# Side-chain swaps in an antibody Fv modelled against a DUF2922 protein

The target was a DUF2922 domain-containing protein from Eubacteriales, possibly a single domain of it. Its site comprised one face of a helix, two strand segments and neighbouring loops.

Target sequence: MKRALEMAFKREDDKISKFILPNPRQDLTPQEVKAAMESILSQNVFRISGAELTEIDAAKLIVTTEEVLELA

Starting antibody Fv: VH: QVQLQQSGPRLVRPSQTLSLTCAISGDSVSSNVIAWSWIRQSPSRGLEWLGRTYYWSRWSNDYAVSVKSRITVNPDTSRNQFTLQLNSVTPEDTALYYCARSNLPLIGLDIWGQGTLVTVSS VL: QSALTQPASVSGSPGQSITISCTGTSSDIGGIYYVSWYQQHPDKAPKVLLYEVSKRPSGVSSRFSGSKSGNTASLTISGLQAEDQADYHCSSGDFDSPWVFGGGTKLTVL

The two are predicted to dock like this:
């Protein structure tokens, strides 16, 4: 099972930037995800070239599962 | 402006513990969603991440498999610093040691200390 | 995660574009693992150039760009300048194993 946290932000030019955290902590709450996104906005916005991030857009946990089929 | 200042002994004998300190200015070691890492560099192995400590609603640590049995990374909130302890060193642990900061979800080592060359020999 | 493969050296002339490769596996670079790039001048600490494959922090020249395809991430430096002569390191990871570094590439500006 593969897990990834996708954090989407609106930019000042009205485009969306997405940040992907592969294999995030198992016990993340929505409040912890929001805190991580707020940290990106407040602490690192001046380190990302191009249009600045302006606000949180959305977050989702992407889960991928694989089932190996037994071939007789 | 965030700066990392390293200190610690530069010569360690085999079987002893390597201890280094990284002092933080312009940020807090307990800042939420910020990770504090140790990385080393040697000609034979290049850059090698060793471990980190971070606060994300609670304190947690992650360590590289290669050193997991020997390493401890600890925050010191009263002195605003974090430390590396690497037990049972051998000459293969001779390297230039760096501390570094990252924002946990961005996973970029954006602030680095000046480096400390540690030699392990008798 | 496996070691990442970079060429030991590359060279270029001022004004040219060069590309440095970083090859992993389908389990890391070919999957969802993020990629970052660092520049290191002699006797200096590494400096981050790119996050998450292609994201450039403020203060890093737009001459530096990144991409990935399949199991290979690439750093491209356009308009090569003498100051670009340095070692370049790629790294890949996830939250649990955040930093596996390539062996580094020495860039010589001719």
């Amino acid at each position: 099972m593969k897990r990834a946290l996708e954090m989407a932000f609106k930019r000042e030019d009205d485009k969306i930037s997405k940040f992907i955290l592969p294999n995030p902590r198992q016990d993340l709450t929505p409040q912890e995800v929001k805190a991580a996104m707020e940290s990106i906005l407040s602490q690192n916005v001046f380190r990302i070239s191009g249009a600045e991030l302006t606000e949180i857009d959305a977050a989702k946990l992407i889960v991928t599962t694989e089932e190996v089929l037994e071939l007789a | 402006q965030v700066q990392l200042q390293q200190s610690g002994p530069r010569l360690v004998r085999p079987s002893q513990t390597l201890s280094l300190t990284c002092a933080i200015s312009g940020d807090s070691v307990s800042s939420n969603v910020i990770a504090w890492s140790w990385i080393r560099q040697s000609p034979s192995r290049g850059l090698e991440w060793l471990g980190r400590t971070y606060y994300w609603s609670r304190w947690s640590n992650d360590y590289a498999v290669s050193v997991k049995s020997r390493i401890t990374v600890n925050p010191d909130t009263s002195r605003n610093q974090f430390t590396l302890q690497l037990n049972s060193v051998t000459p293969e642990d001779t390297a230039l040691y760096y501390c570094a900061r990252s924002n946990l979800p961005l996973i970029g080592l954006d602030i680095w200390g000046q480096g400390t060359l540690v030699t392990v020999s008798s | 995660q496996s070691a990442l493969t970079q060429p030991a050296s590359v060279s270029g002339s001022p004004g040219q574009s060069i590309t440095i490769s970083c090859t992993g596996t389908s389990s890391d670079i070919g999957g969802i693992y993020y990629v970052s790039w660092y520049q290191q001048h002699p006797d200096k600490a590494p400096k981050v150039l790119l996050y998450e494959v292609s994201k450039r922090p403020s203060g890093v020249s737009s001459r530096f760009s990144g991409s990935k395809s399949g199991n290979t991430a690439s750093l491209t430096i356009s308009g090569l300048q003498a100051e670009d002569q340095a070692d370049y390191h790629c790294s890949s990871g996830d939250f649990d194993s955040p930093w596996v570094f390539g062996g580094g590439t020495k860039l010589t500006v001719l």

Residues were numbered sequentially along each chain, without an antibody numbering scheme. All structures and effects on binding were computed by a predictive model, and none was measured. Each candidate was made from the best design up to that point, termed the parent, and compared with it.

## Light-chain p.Arg56Tyr

Light-chain p.Arg56Tyr left the modelled interface about as good as before, and the parent was retained. This CDR-L2 arginine had rested against target Ser49 and hydrogen-bonded to it, including backbone to backbone. Tyrosine only grazed target Arg47. The Ser49 interaction therefore seemed dispensable.

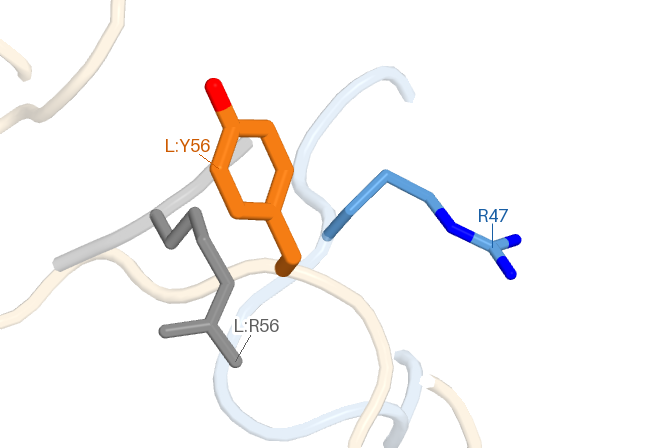
Light-chain p.Arg56Tyr is shown near target Arg47, with the parent superposed on the new pose, the old side chain gray, the new one orange and the target blue. Each close-up shows one of several predicted models, with close polar atoms joined by dashes; some don't hold up in repeat predictions, and the text doesn't count them.

## Light-chain p.Glu52Val

The light-chain p.Glu52Val candidate underperformed in silico and was set aside. In CDR-L2, glutamate had lain against target Phe19 and hydrogen-bonded to the backbone of target Ile20, whereas valine made no lasting contact. Light-chain Tyr34 picked up a bond to that backbone, but heavy-chain Leu106 and Ile107 lost hydrophobic contacts. Valine was probably too short and nonpolar to replace glutamate along this strand.

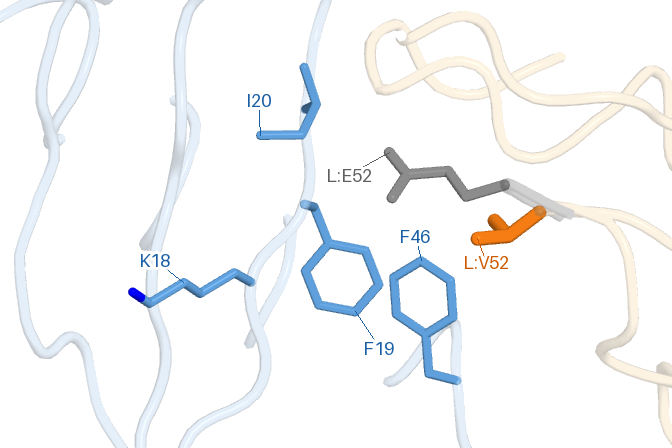
Light-chain p.Glu52Val is shown with target Lys18, Phe19, Ile20 and Phe46.

## Light-chain p.Asp94Ser

Light-chain p.Asp94Ser gave a predicted loss and was not kept. The CDR-L3 aspartate had fitted against target Pro22 and Asn23, with a hydrogen bond to the latter. Serine merely brushed Pro22, and the antibody shifted on the target. Its shorter reach may have prevented it from engaging the asparagine.

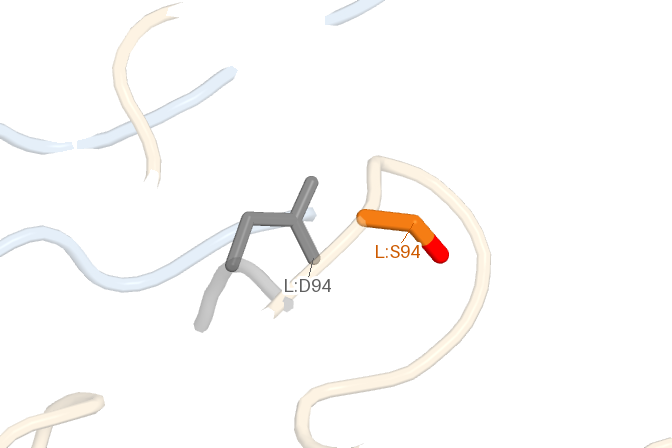
Light-chain p.Asp94Ser is shown with the parent superposed on the new pose.

## Heavy-chain p.Arg58Ala

With heavy-chain p.Arg58Ala, the modelled interface deteriorated sharply, so the parent stood. The CDR-H2 arginine had formed a salt bridge with target Asp27, despite lying near the like charge of target Arg25. The alanine candidate could not be placed reliably. A long, polar side chain seemed useful beside this loop, although the result did not establish that the salt bridge itself was needed.

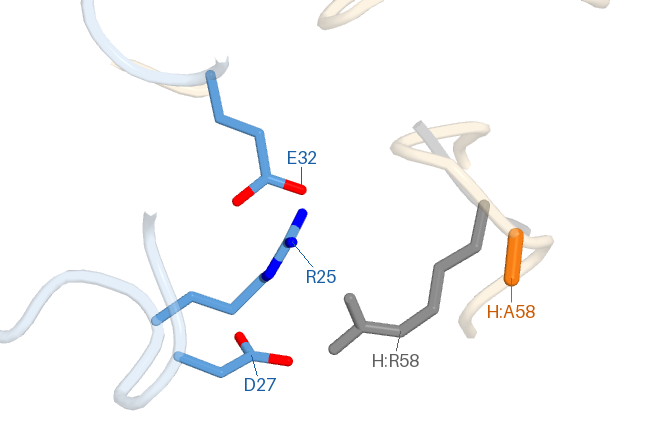
Heavy-chain p.Arg58Ala is superposed on the parent's pose near target Arg25, Asp27 and Glu32.

## Light-chain p.Asp96Gln

Light-chain p.Asp96Gln produced a predicted gain, and this candidate became the parent. The CDR-L3 aspartate had hydrogen-bonded to target Asn23, while glutamine only skimmed target Asn23 and Pro24. Elsewhere, heavy-chain Val33 reached target Ser39, heavy-chain Trp56 left target Leu21, and heavy-chain Arg58 lost its bridge to target Asp27. These contacts did not readily explain the gain, though a longer, neutral amide may have suited the loop better than a carboxylate.

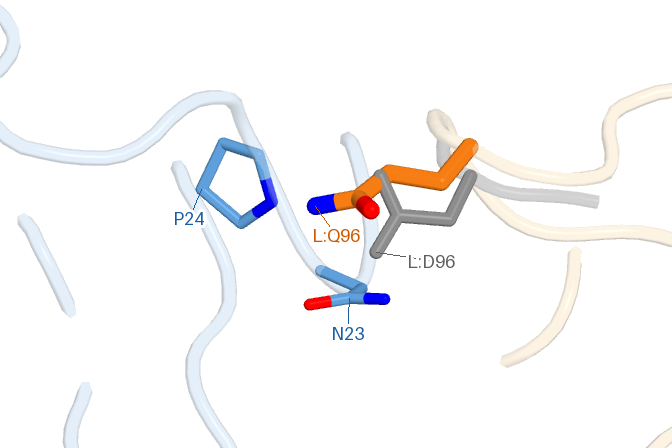
Light-chain p.Asp96Gln is shown with target Asn23 and Pro24.

## Heavy-chain p.Asn32Tyr

Heavy-chain p.Asn32Tyr was inferior by the score and was dropped. The CDR-H1 asparagine had made only glancing contact with target Ala35 and Ser39 on the helix. Tyrosine settled against target Ala35 and Ala36, while the adjacent heavy-chain Val33 lost its hold on Ala35 and Ser39. The ring may have won its contacts by crowding its neighbour.

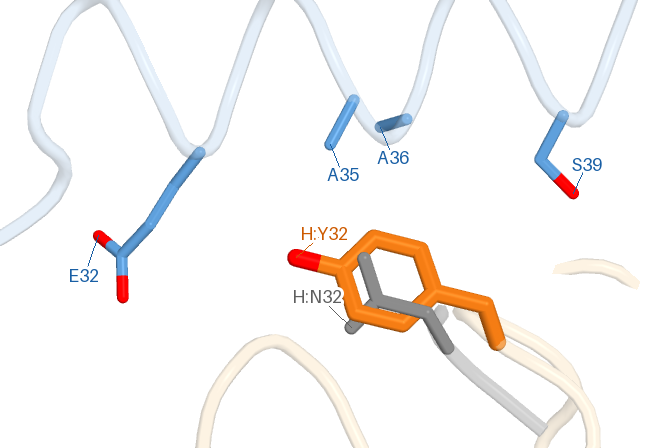
Heavy-chain p.Asn32Tyr is shown with target Glu32, Ala35, Ala36 and Ser39.

## Heavy-chain p.Trp56Met

The heavy-chain p.Trp56Met swap was predicted to destabilize the complex severely and was discarded. This CDR-H2 tryptophan had spanned target Arg25, Leu28, Glu32 and Ala36, hydrogen-bonding to Arg25 through its own backbone and also to the backbone of Glu32. Methionine touched only target Val33 and Ala36 in an altered pose. A flexible thioether apparently could not replace the broad indole ring and its hydrogen-bond donor between loop and helix.

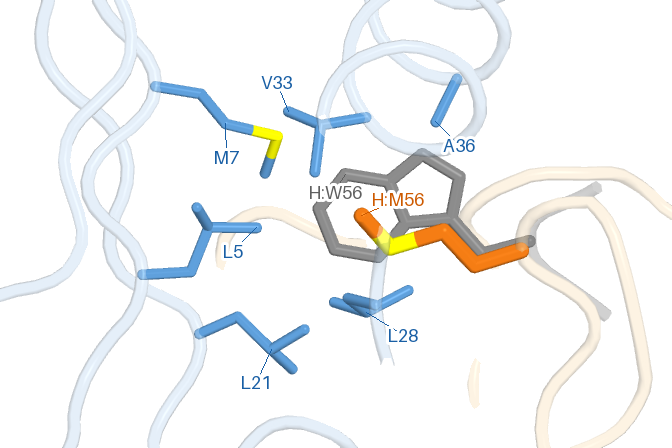
Heavy-chain p.Trp56Met is shown among target Leu5, Met7, Leu21, Leu28, Val33 and Ala36, with the parent superposed on the new pose.

## Heavy-chain p.Ile107Trp

Heavy-chain p.Ile107Trp underperformed the parent in silico and was not adopted. In CDR-H3, isoleucine had leaned on target Phe46, whereas tryptophan met target Ile48 instead. The antibody moved, and heavy-chain Val33 lost contacts with the helix. The larger ring probably could not be housed without disturbing the fit elsewhere.

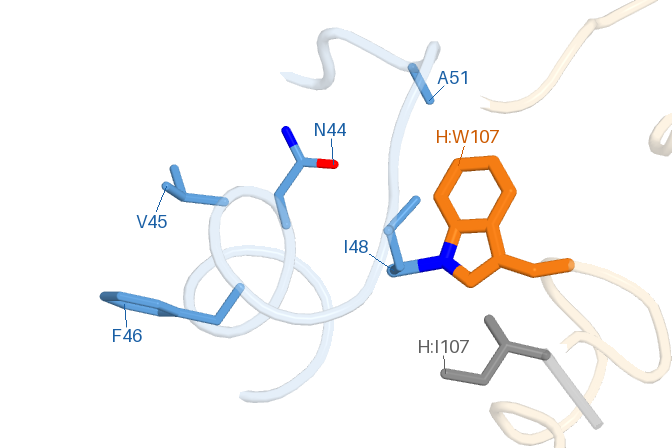
Heavy-chain p.Ile107Trp is shown with target Asn44, Val45, Phe46, Ile48 and Ala51.

## Light-chain p.Tyr33Ile

Light-chain p.Tyr33Ile brought a predicted loss, leaving the parent in place. The CDR-L1 tyrosine had lightly touched target Pro22. Isoleucine had no persistent contact, and neighbouring light-chain Ile32 also came away from that proline. The aromatic ring may thus have supported the loop's position more than its slight contact suggested.

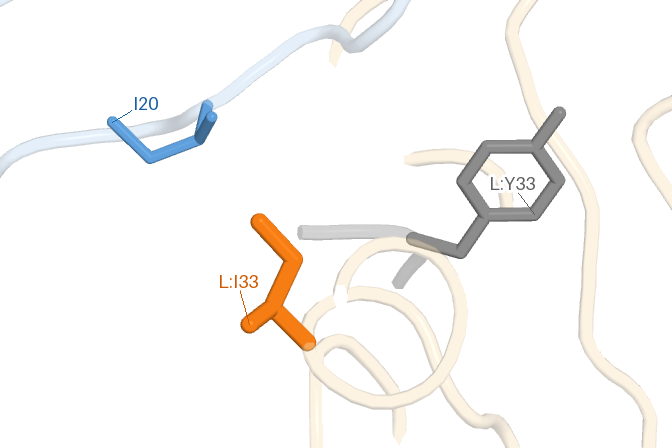
Light-chain p.Tyr33Ile is shown near target Ile20, with the parent superposed on the new pose.

## Heavy-chain p.Val33Ile

With heavy-chain p.Val33Ile, the modelled interface improved, and the swap joined light-chain p.Asp96Gln in a new parent. The CDR-H1 valine had covered target Ala35, Ala36 and Ser39, while isoleucine covered Ala36, Ser39 and Ile40. Its extra carbon plausibly extended the hydrophobic fit along the helix.

Heavy-chain Asn32 also gained a hydrogen bond to target Ser39 as heavy-chain Asn103 lost one, and heavy-chain Tyr54 and Trp56 reached target Arg25 and Leu21, respectively. Light-chain Tyr51 and Glu52 gave up contacts with target Phe46 and Phe19. Some of the benefit may have come from this wider resettling.

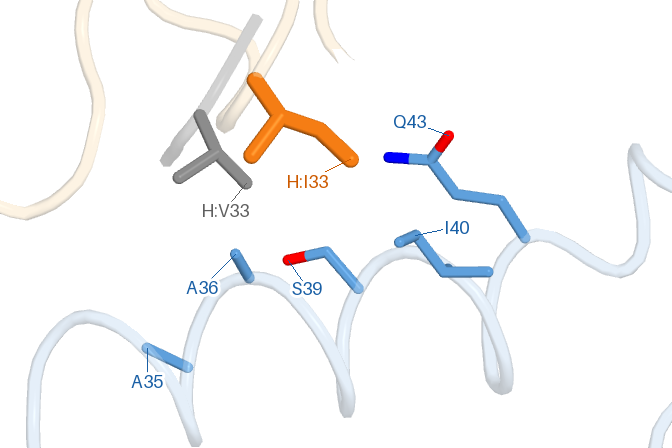
Heavy-chain p.Val33Ile is shown with target Ala35, Ala36, Ser39, Ile40 and Gln43.

## Heavy-chain p.Pro105Gly

Heavy-chain p.Pro105Gly caused a large predicted loss and was rejected. The CDR-H3 proline had nestled among target Phe19, Ile40 and Phe46. Glycine scarcely reached target Ile20, and the pose changed. Removing the ring likely both vacated a hydrophobic patch and loosened the antibody loop.

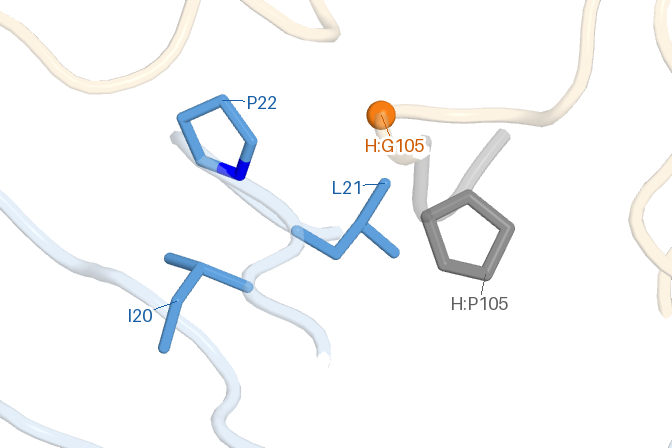
Heavy-chain p.Pro105Gly is shown near target Ile20, Leu21 and Pro22, with the parent superposed on the new pose.

## Light-chain p.Tyr33Asp

The light-chain p.Tyr33Asp candidate was far inferior by the score and went no further. In this parent the tyrosine sat against target Pro22, but with aspartate no dependable pose emerged. As with isoleucine earlier, loss of the aromatic face was a likely cause, and a charge beside the nonpolar proline may have added to the cost.

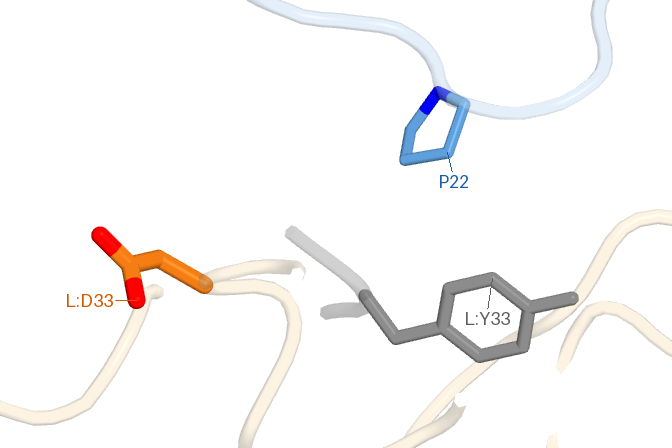
Light-chain p.Tyr33Asp is superposed on the parent's pose beside target Pro22.

## Light-chain p.Gln96Asp

Light-chain p.Gln96Asp, a return to the starting residue, was predicted to destabilize the complex greatly, so glutamine stayed. In the current parent, glutamine hydrogen-bonded to the backbone of target Asn23 and Pro24. Aspartate held no steady contact, and the antibody was displaced. Glutamine reaches farther and can donate hydrogen bonds to backbone carbonyls, which could explain why it was preferred in both directions of this swap.

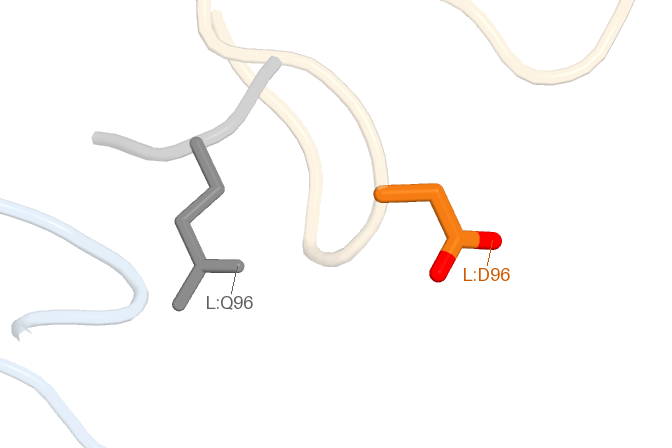
Light-chain p.Gln96Asp is shown with the parent superposed on the new pose.

## Heavy-chain p.Asn32Gly

Heavy-chain p.Asn32Gly markedly underperformed in silico and was not retained. The asparagine's hydrogen bond to target Ser39 gave way to a faint touch. Heavy-chain Ile33 also lost target Ala36, and heavy-chain Tyr54 and Trp56 lost interactions with target Arg25. The missing amide and a more flexible backbone may together have unsettled these loops.

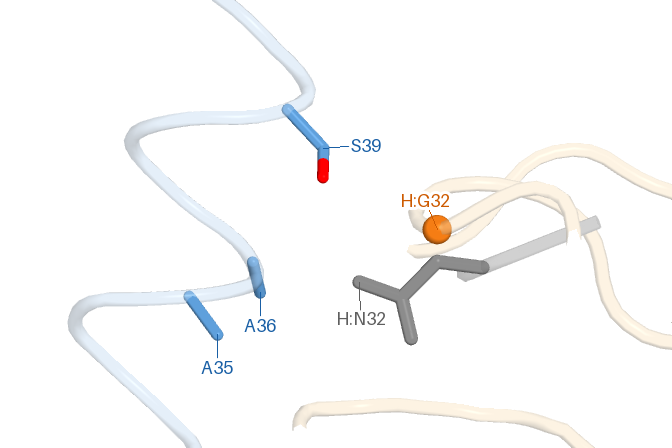
Heavy-chain p.Asn32Gly is shown with target Ala35, Ala36 and Ser39.

## Light-chain p.Asp94Pro

Light-chain p.Asp94Pro led to a steep predicted loss, and the parent was kept. Aspartate had still engaged target Pro22 and Asn23, whereas the proline candidate could not be positioned with confidence. Proline, like serine, lacks the carboxylate that presumably bonded to Asn23, and its ring may also have distorted CDR-L3.

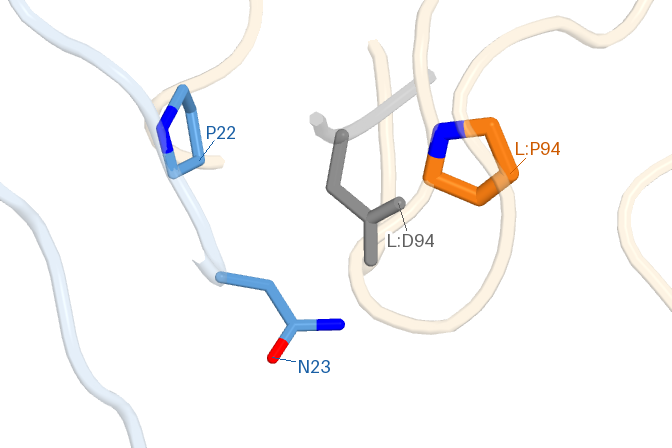
Light-chain p.Asp94Pro is superposed on the parent's pose near target Pro22 and Asn23.

## Heavy-chain p.Asn32Ile

After heavy-chain p.Asn32Ile, the modelled interface deteriorated substantially, and the swap was abandoned. Isoleucine lay against target Ser39 without the asparagine's hydrogen bond, and heavy-chain Trp56 lost its grip on target Arg25. Together with the tyrosine and glycine results, this suggested that a compact polar side chain suited the position best.

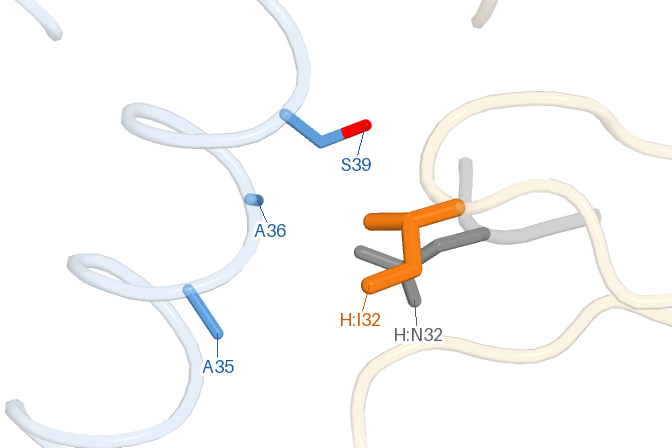
Heavy-chain p.Asn32Ile is shown with target Ala35, Ala36 and Ser39.

## Light-chain p.Ile32Val

Light-chain p.Ile32Val was inferior to the parent by the score and was not carried forward. Both side chains met target Pro22 from CDR-L1, so the local contacts offered little explanation. Farther away, heavy-chain Ser57 left target Glu32 and heavy-chain Arg58 lost its bond to the backbone of target Gln26, hinting at an indirect effect.

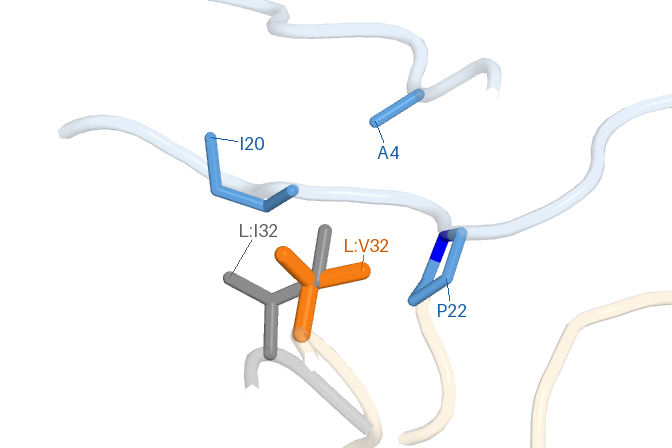
Light-chain p.Ile32Val is shown with target Ala4, Ile20 and Pro22.

## Heavy-chain p.Val33Ile + light-chain p.Asp96Gln

The best design overall carried heavy-chain p.Val33Ile + light-chain p.Asp96Gln. It far outperformed the starting antibody in silico, although its interface was predicted with only moderate confidence.

Final sequence: VH: QVQLQQSGPRLVRPSQTLSLTCAISGDSVSSNIIAWSWIRQSPSRGLEWLGRTYYWSRWSNDYAVSVKSRITVNPDTSRNQFTLQLNSVTPEDTALYYCARSNLPLIGLDIWGQGTLVTVSS VL: QSALTQPASVSGSPGQSITISCTGTSSDIGGIYYVSWYQQHPDKAPKVLLYEVSKRPSGVSSRFSGSKSGNTASLTISGLQAEDQADYHCSSGDFQSPWVFGGGTKLTVL

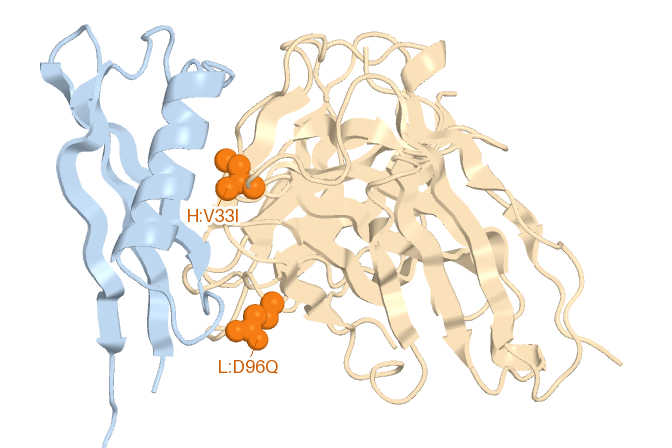
The whole final complex is shown with the target pale blue, the antibody pale orange and the side chains of heavy-chain Ile33 and light-chain Gln96 as orange spheres.

## What the predictions favored

Along the target helix, the predictions favored a small amide, heavy-chain Asn32, bonded to target Ser39, beside a branched hydrophobic residue, heavy-chain Ile33, long enough to reach target Ile40. Between helix and loop they favored the broad ring of heavy-chain Trp56, which contacted target Leu5, Leu21 and Leu28. Nearby, they preferred the long, basic heavy-chain Arg58 to alanine. It finally paired with target Glu32, and its earlier bridge to target Asp27 reappeared in several inferior candidates, making that bridge a poor guide to quality. The patch of target Phe19, Ile40 and Phe46 suited the compact, rigid heavy-chain Pro105.

Around target Pro22, the preferred surface was hydrophobic and aromatic, formed by light-chain Ile32 and Tyr33 together with light-chain Tyr34 and Phe95, which were never varied. The adjoining target Asn23 and Pro24 were best served by polar partners, with aspartate at light-chain position 94 and neutral glutamine at 96. Light-chain position 56 accepted either arginine or tyrosine.

The predictions disfavored trimming the contacting side chains at heavy-chain 56 and 58 or light-chain 32, 52 and 94, and placing glycine at heavy-chain 32 or 105. They also argued against bulky aromatics at heavy-chain 32 or 107, isoleucine at heavy-chain 32 or light-chain 33, proline at light-chain 94, and aspartate at light-chain 33 or 96.